Mutational analysis of a nanobody designed against UPF0311 protein GRI99_04900

The surface covered by the binder consists largely of loops, with further residues contributed by strands and a helix. It presents proline, methionine and tryptophan side chains among polar and acidic groups. It belongs to UPF0311 protein GRI99_04900 from Alphaproteobacteria, and the sequence studied may represent one domain of that protein. The binder is a nanobody (VHH) of 118 residues.

Target sequence: MSPGAGTLAKGPSAAPQLQFAFEIAIELSPRLRYGPNIWGLERGFVGVTGGTVSGPMLNGIVMPHTGGDWPTVRGSDNTVRFDARYLLQADDGTIIELVNKGVRTGSKDVLQRLNDYQPVDPSEYYMALTPTFDAPAGPHEWLSTAVFIGKADRREKRSVFTYWMVL

Starting nanobody sequence: QVQLQESGGGLVQPGGSLRLSCAASGFKLRDGKNSWVRQAPGEGREWVSSIIGPASFTYYADSVKGRFTIARDNVKNTLYLLMDSLKSDDTAVYYCARRGAGKPGASWGQGTQVTVSS

Computed backbone of the complex, before any changes:
């Protein structure tokens, strides 16, 4: 039997498994808007003013005034690309740098309600995060040697980011 | 409530071996990160080793790599530290801890003394 007469390729391997790691309840300043730019994109800045980190793998705080988010918004449908950077401090005092990128998409009406700080059910839109962490060698180095994904939820007065380690 | 209890310490000669145990209750070890930390007389705390999640990723301080092995029994909900080729520098009180980077007393046991001397 010739090698080329074999079976079709099997489907993808098993889906990646996820392990809940921790969440960040973040405190933010009001959004500054300074667009649209010459490419037609709205730009913004949201300062990070504090927060808490809690979970089975990490506890600590969001260090206030160490960064922010510089979102880009597409005017035609209000799609948002997040681009945040700020520092966390673990309970042992270790400083960990977070770069938190992601996207928020949905219908224009849903995204407009979110922009207007109106209640929106999380099932009505898509928002996911691709964080990276820079941690020193030692007890927190696992943050830099694994891949994470995140989910975010805008609720009433606070954003909560939930992070999952890809196994 | 969360409780951690270390055992298995003792007096051993250089080059010897010990196995430390940490019985955990109030949470599942496999769902998070758990660590061994040690404190020698007159010194600060030193992180020794961690084991993370159901996939059992393990991490070691440079001072113990190749000599110590962290392990977890999920049925007994017990954390272990297998120490081989012990040196006098390993003399310390050993603690197990949730996460292993937090403040003392929050998720730490009472500790178990390991003494390496001739």

Residues are numbered sequentially along each chain, without an antibody numbering scheme. In the starting model, the nanobody's first binding loop, CDR1, meets target Gln19, Pro56, Met57, Pro139 and Trp142. CDR2 shares part of this patch and extends to target Glu141, Thr145 and Met165, while CDR3 lies along target Gly55 to Asn59 and reaches Asp92 and His140.

Each variant is made from the best design so far, called the incumbent, and is compared with it. All structures, gains, losses and neutral effects described here are computed rather than measured.

1. Consider first Phe57Leu, in CDR2, where the binder's phenylalanine rests against target Met165. The mutation is predicted to leave binding about the same, and the starting design remains the incumbent. Leucine also reaches the methionine, which suggests that this hydrophobic contact does not require an aromatic ring.

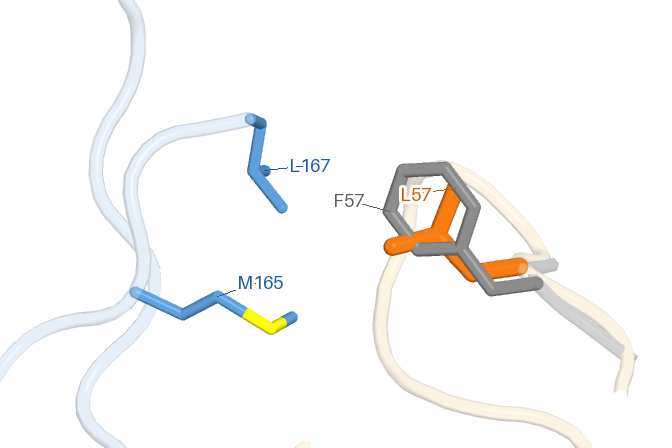
Binder Phe57Leu beside target Met165 and Leu167, with the old side chain in gray, the new one in orange and target residues in blue. Here and below, any dashes link polar atoms that lie close in one sampled model; the text follows the consensus of the predictions, so the two can differ.

2. Arg99Gly removes a CDR3 side chain that hydrogen-bonds to the backbone of target Gly55 and lies along Pro56, Met57, Leu58 and Asn59. Following this mutation, the complex is predicted to be less stable, so arginine is retained. Glycine only grazes target Pro56 and Met57. The loss probably reflects the two roles of arginine, whose long stem provides packing surface while its tip donates hydrogen bonds.

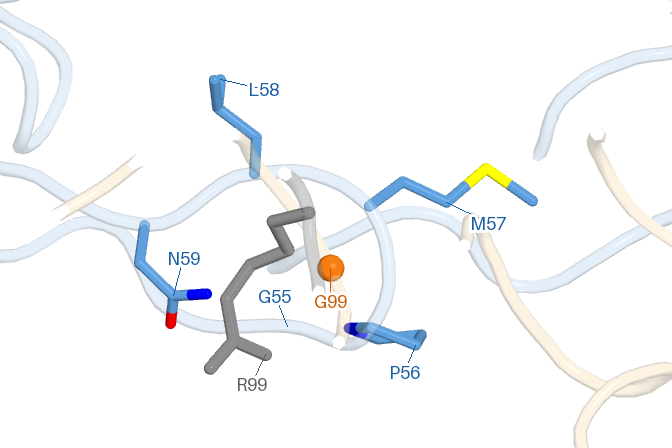
Binder Arg99Gly beside the target segment from Gly55 to Asn59.

3. Arg99Trp exchanges the same arginine, with its contacts along target Gly55 to Asn59, for a large aromatic residue. Introduced into the incumbent, it produces a large loss in predicted binding and is set aside. The variant cannot be placed reliably on the target, so its contacts are unknown. Bulk alone seems insufficient here, perhaps because a rigid indole cannot follow the target loop as arginine does.

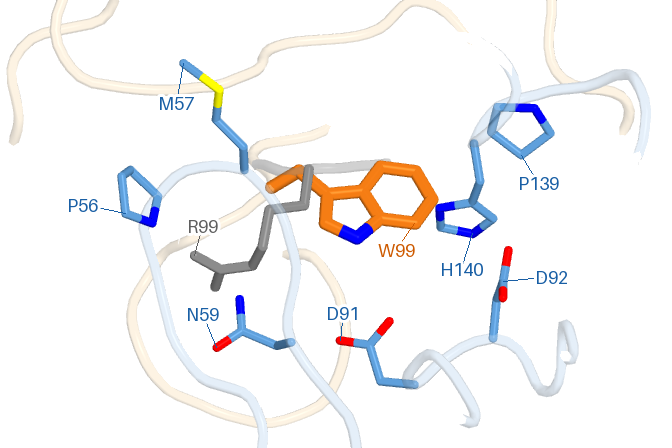
Binder Arg99Trp with target Pro56, Met57, Asn59, Asp91, Asp92, Pro139 and His140.

4. Asp31Glu lengthens an acidic CDR1 residue whose backbone hydrogen-bonds to target Gln19. The predicted outcome is essentially no change in affinity, and the incumbent stands. Glutamate preserves the bond, as is reasonable for an interaction made through the binder's main chain.

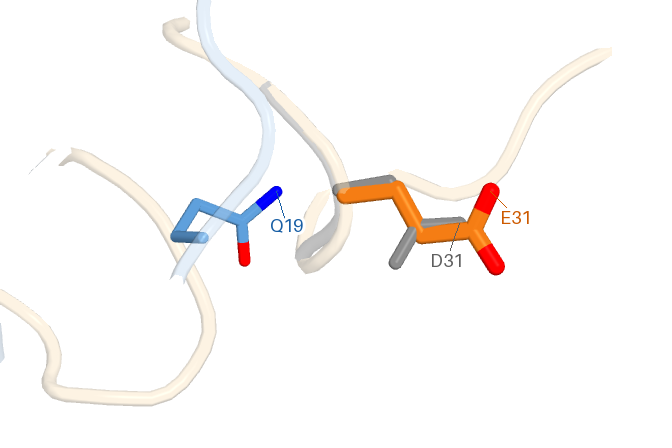
Binder Asp31Glu beside target Gln19.

5. Gly32Tyr adds a side chain in CDR1, where glycine makes only marginal contact with target Pro56 and Met57. Predicted affinity increases, and this variant becomes the incumbent. The tyrosine packs against target Pro56. Aromatic rings associate favorably with proline rings, so the added contact is a plausible source of the gain, although replacing glycine may also restrain the loop.

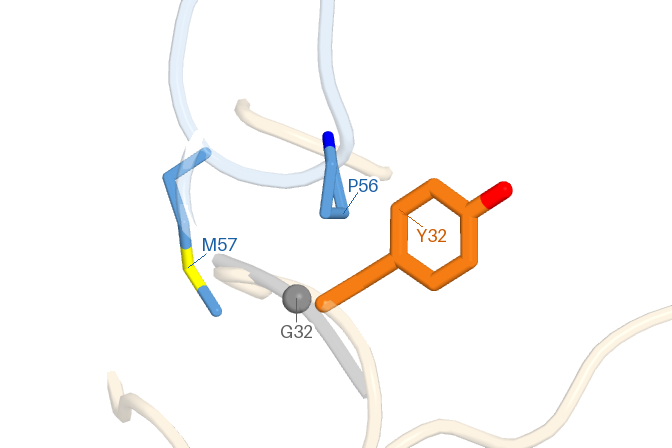
Binder Gly32Tyr beside target Pro56 and Met57.

6. Consider next Ser56Ala, which removes the hydroxyl from a CDR2 serine that has no persistent contact with the target. It is predicted to hurt binding, and serine is kept. Alanine likewise makes no lasting contact, so the interface does not explain the result. The hydroxyl may help to maintain the shape of the binder's own loop.

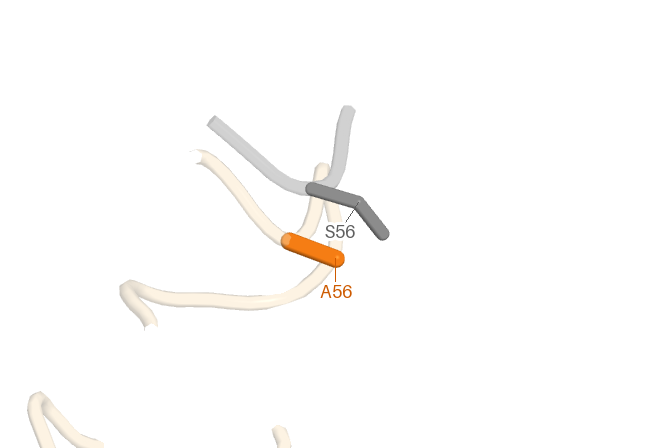
Binder Ser56Ala, with no target residue near enough to be drawn.

7. Lys33Pro alters a CDR1 residue that forms a backbone-to-backbone hydrogen bond with target Pro56, lies against Met57 and Trp142, and hydrogen-bonds to the backbone of Pro139. Following the mutation, the modelled complex is far less stable, and the incumbent is unchanged. No dependable binding geometry emerges. Proline lacks an amide hydrogen and restricts the main chain, so it probably disrupts the backbone pairing or the loop conformation that supports it.

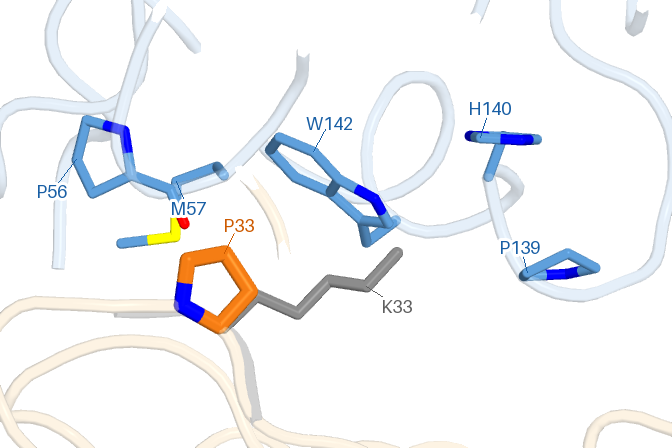
Binder Lys33Pro, superimposed on the incumbent's pose, with target Pro56, Met57, Pro139, His140 and Trp142.

8. Phe57Leu recurs, now in a binder carrying Tyr32, with the phenylalanine still against target Met165. Introduced into this incumbent, it produces no net change in predicted binding and is not adopted. Leucine again maintains the methionine contact, so the two side chains appear interchangeable in both backgrounds.

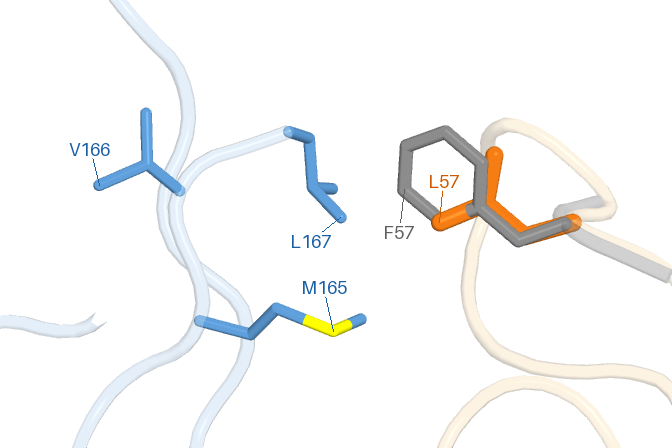
Binder Phe57Leu beside target Met165, Val166 and Leu167.

9. Tyr59Asp replaces a CDR2 tyrosine that rests on target Glu141 and Trp142. The predicted outcome is a large loss of affinity, and tyrosine stays. Aspartate gives up that packing and brings a negative charge close to target Glu141. Repulsion and the missing ring probably both contribute, though this mutation cannot separate them.

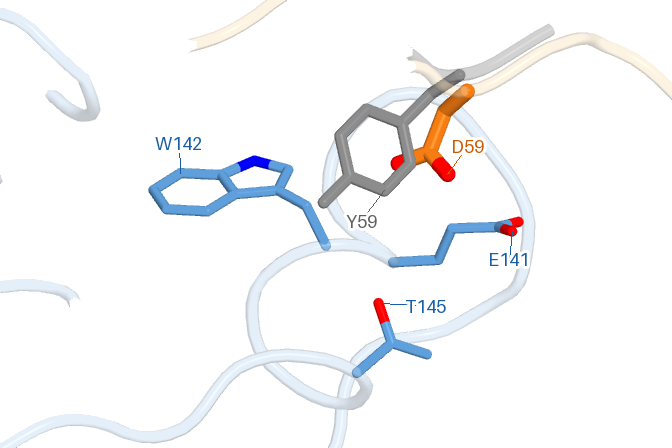
Binder Tyr59Asp beside target Glu141, Trp142 and Thr145.

10. Tyr32His substitutes a smaller, more polar ring for the CDR1 tyrosine that covers target Pro56. Computed affinity falls sharply relative to the incumbent, which keeps Tyr32. Histidine still contacts the proline, but binder Arg99 no longer packs against target Met57 and Leu58. This suggests that position 32 influences how CDR3 sits, and that touching the proline is not enough.

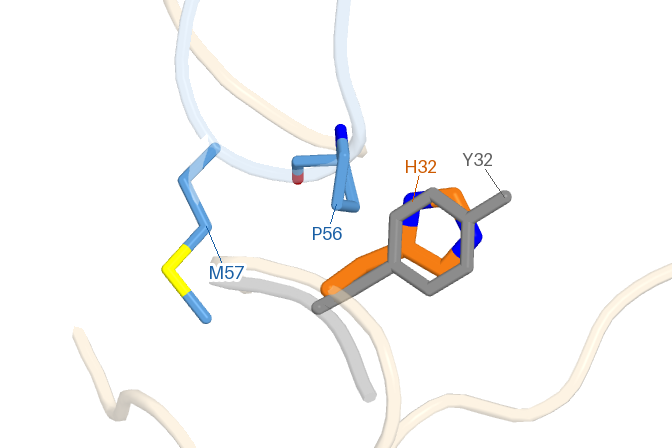
Binder Tyr32His beside target Pro56 and Met57.

11. Turn now to Asp31Tyr, at a CDR1 aspartate that in the incumbent's model only brushes target Gln19, Pro56 and Met57. It is not predicted to change binding appreciably, and aspartate remains. Tyrosine touches the same residues just as lightly. Taken with Asp31Glu, this implies that neither size nor charge matters much at this position.

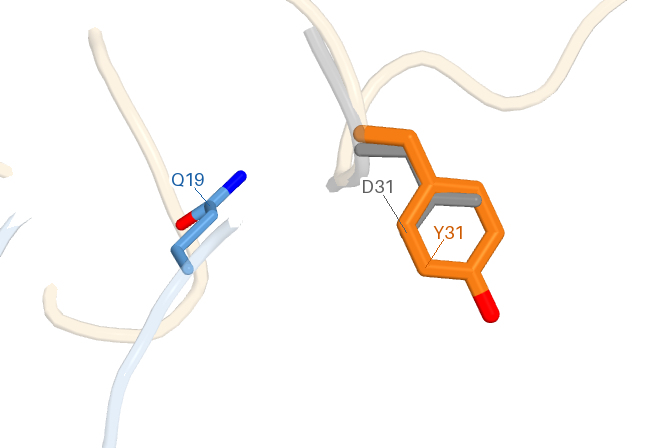
Binder Asp31Tyr beside target Gln19.

12. Pro54Asn changes a CDR2 proline that sits against target Gln19 and Leu167. Following this mutation, the complex is expected to be about equally stable, and proline is retained. Asparagine keeps the contact with target Gln19 and adds a backbone hydrogen bond to it, but loses Leu167. Elsewhere, binder Tyr59 gains a hydrogen bond to target Thr145. The new polar interactions may simply offset the lost packing and rigidity.

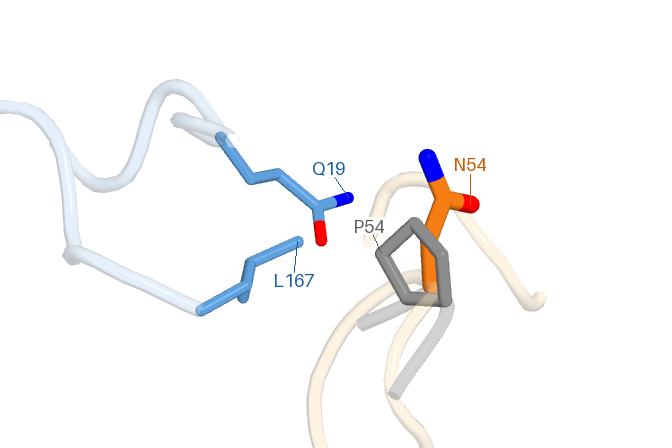
Binder Pro54Asn beside target Gln19 and Leu167.

13. Phe57Val places a short, branched side chain where the binder's phenylalanine meets target Met165. Predicted affinity decreases relative to the incumbent, and the variant is dropped. Valine makes no sustained contact with the target. Since leucine is tolerated, the likely requirement is a hydrophobic side chain long enough to reach the methionine.

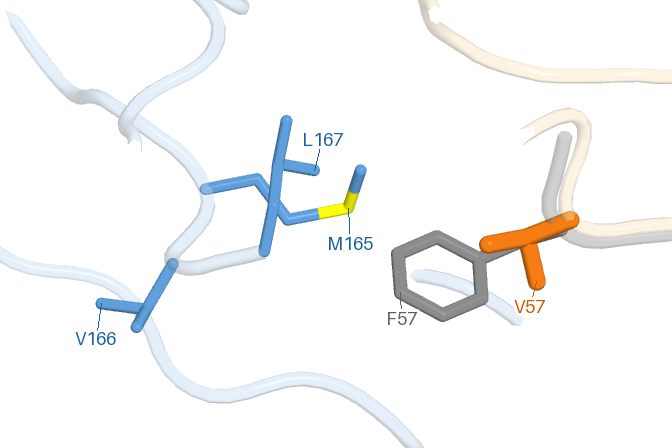
Binder Phe57Val beside target Met165, Val166 and Leu167.

14. Tyr32Val exchanges the CDR1 ring lying on target Pro56 for a small aliphatic group. The predicted outcome is a large loss of affinity, so Tyr32 is again kept. The position of the variant on the target is too uncertain for contacts to be assigned. Valine may cover the proline poorly, and its branching close to the backbone may not suit this loop.

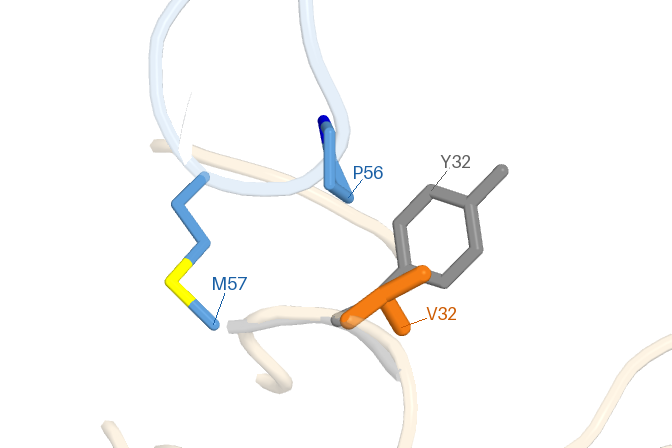
Binder Tyr32Val with target Pro56 and Met57.

15. Ile52Tyr enlarges a CDR2 residue that nestles against target Met57, Trp142 and Met165. The variant's modelled affinity is far below that of the incumbent, and isoleucine stays. Tyrosine contacts the same target residues, but binder Phe57 loses target Met165, while binder Tyr59 gains packing against target Pro139 and a hydrogen bond to its backbone. The larger ring probably crowds the site and displaces its neighbors, at a cost that the new contacts do not repay.

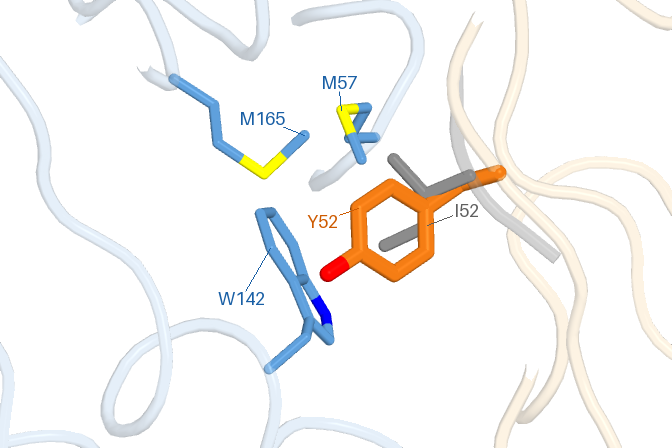
Binder Ile52Tyr beside target Met57, Trp142 and Met165.

16. Consider Lys33Leu, at the CDR1 lysine that pairs with the backbone of target Pro56, lies on Met57 and Trp142, and hydrogen-bonds to the backbone of Pro139. It is predicted to help binding and joins Gly32Tyr in a new incumbent. Leucine preserves the backbone pairing and the packing, giving up only the bond to target Pro139. A nonpolar side chain probably suits methionine and tryptophan better, because it avoids the cost of partly withdrawing a charge from water. Unlike proline, it also keeps the amide hydrogen.

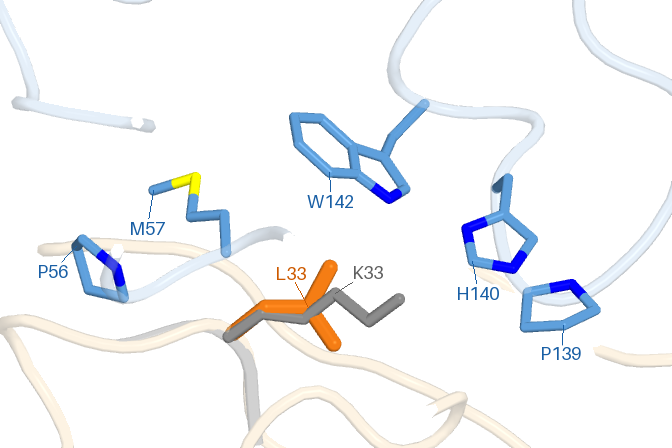
Binder Lys33Leu beside target Pro56, Met57, Pro139, His140 and Trp142.

17. Ile52Val trims one carbon from the CDR2 isoleucine that contacts target Met57, Trp142 and Met165. Following the mutation, the complex is predicted to be less stable, and the incumbent stands. Valine keeps the methionines but no longer reaches the tryptophan. Binder Asp31 loses its backbone hydrogen bond to target Gln19, and binder Ala101 its contact with target Pro139. Meanwhile, binder Tyr59 gains a hydrogen bond to target Thr145, and binder Lys103 meets target Asp91. Together with Ile52Tyr, this suggests a site closely matched to isoleucine in size.

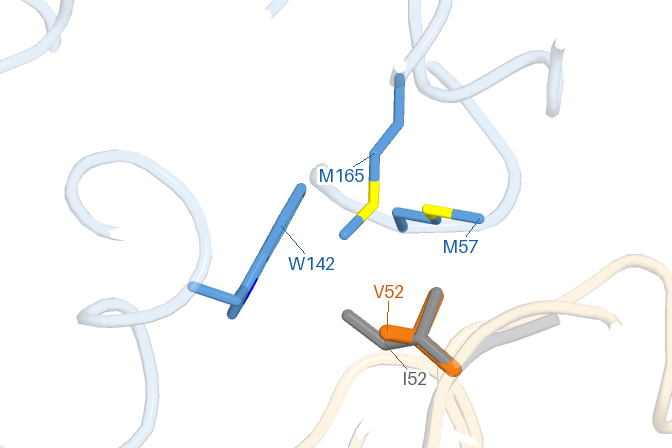
Binder Ile52Val beside target Met57, Trp142 and Met165.

The best design overall is Gly32Tyr + Lys33Leu. It is predicted to bind far better than the starting nanobody, and its interface is modelled with moderate confidence.

Final nanobody sequence: QVQLQESGGGLVQPGGSLRLSCAASGFKLRDYLNSWVRQAPGEGREWVSSIIGPASFTYYADSVKGRFTIARDNVKNTLYLLMDSLKSDDTAVYYCARRGAGKPGASWGQGTQVTVSS

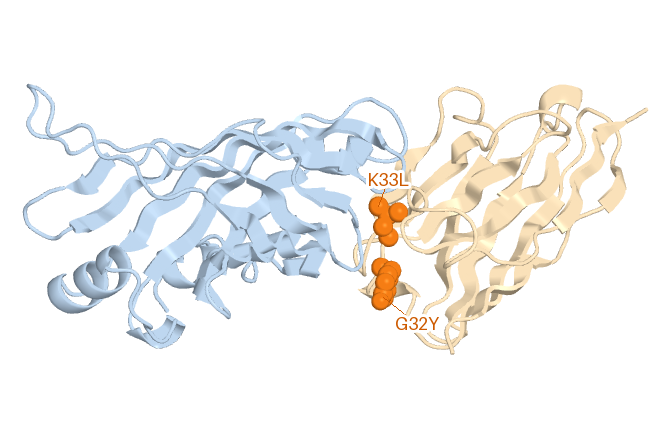
The whole final complex, with the target in pale blue, the binder in pale orange and the side chains introduced by Gly32Tyr + Lys33Leu as orange spheres.

Against this target, the predictions favor a binder that covers the nonpolar surface of target Pro56, Met57, Trp142 and Met165 while hydrogen-bonding to the adjoining loop backbone. In CDR1 they favor tyrosine at position 32, against target Pro56, and leucine at position 33, against target Met57 and Trp142, with its main chain free to pair with the target. In CDR3 they favor the long, flexible, hydrogen-bonding Arg99. In CDR2 they favor isoleucine at position 52, a hydrophobic residue with the reach of phenylalanine or leucine at 57, and tyrosine at 59. Binder Ser56 is also preferred to alanine, although it makes no steady contact.

Binder positions 31 and 54 accept the substitutions tried without predicted benefit. Framework Trp47 and CDR3 Ala101 lie against the target loop around Pro139, but their importance is untested. The predictions disfavor proline at binder position 33, histidine or valine at 32, glycine or tryptophan at 99, the larger tyrosine or smaller valine at 52, a side chain as short as valine at 57, and an acidic residue at 59, where it faces target Glu141.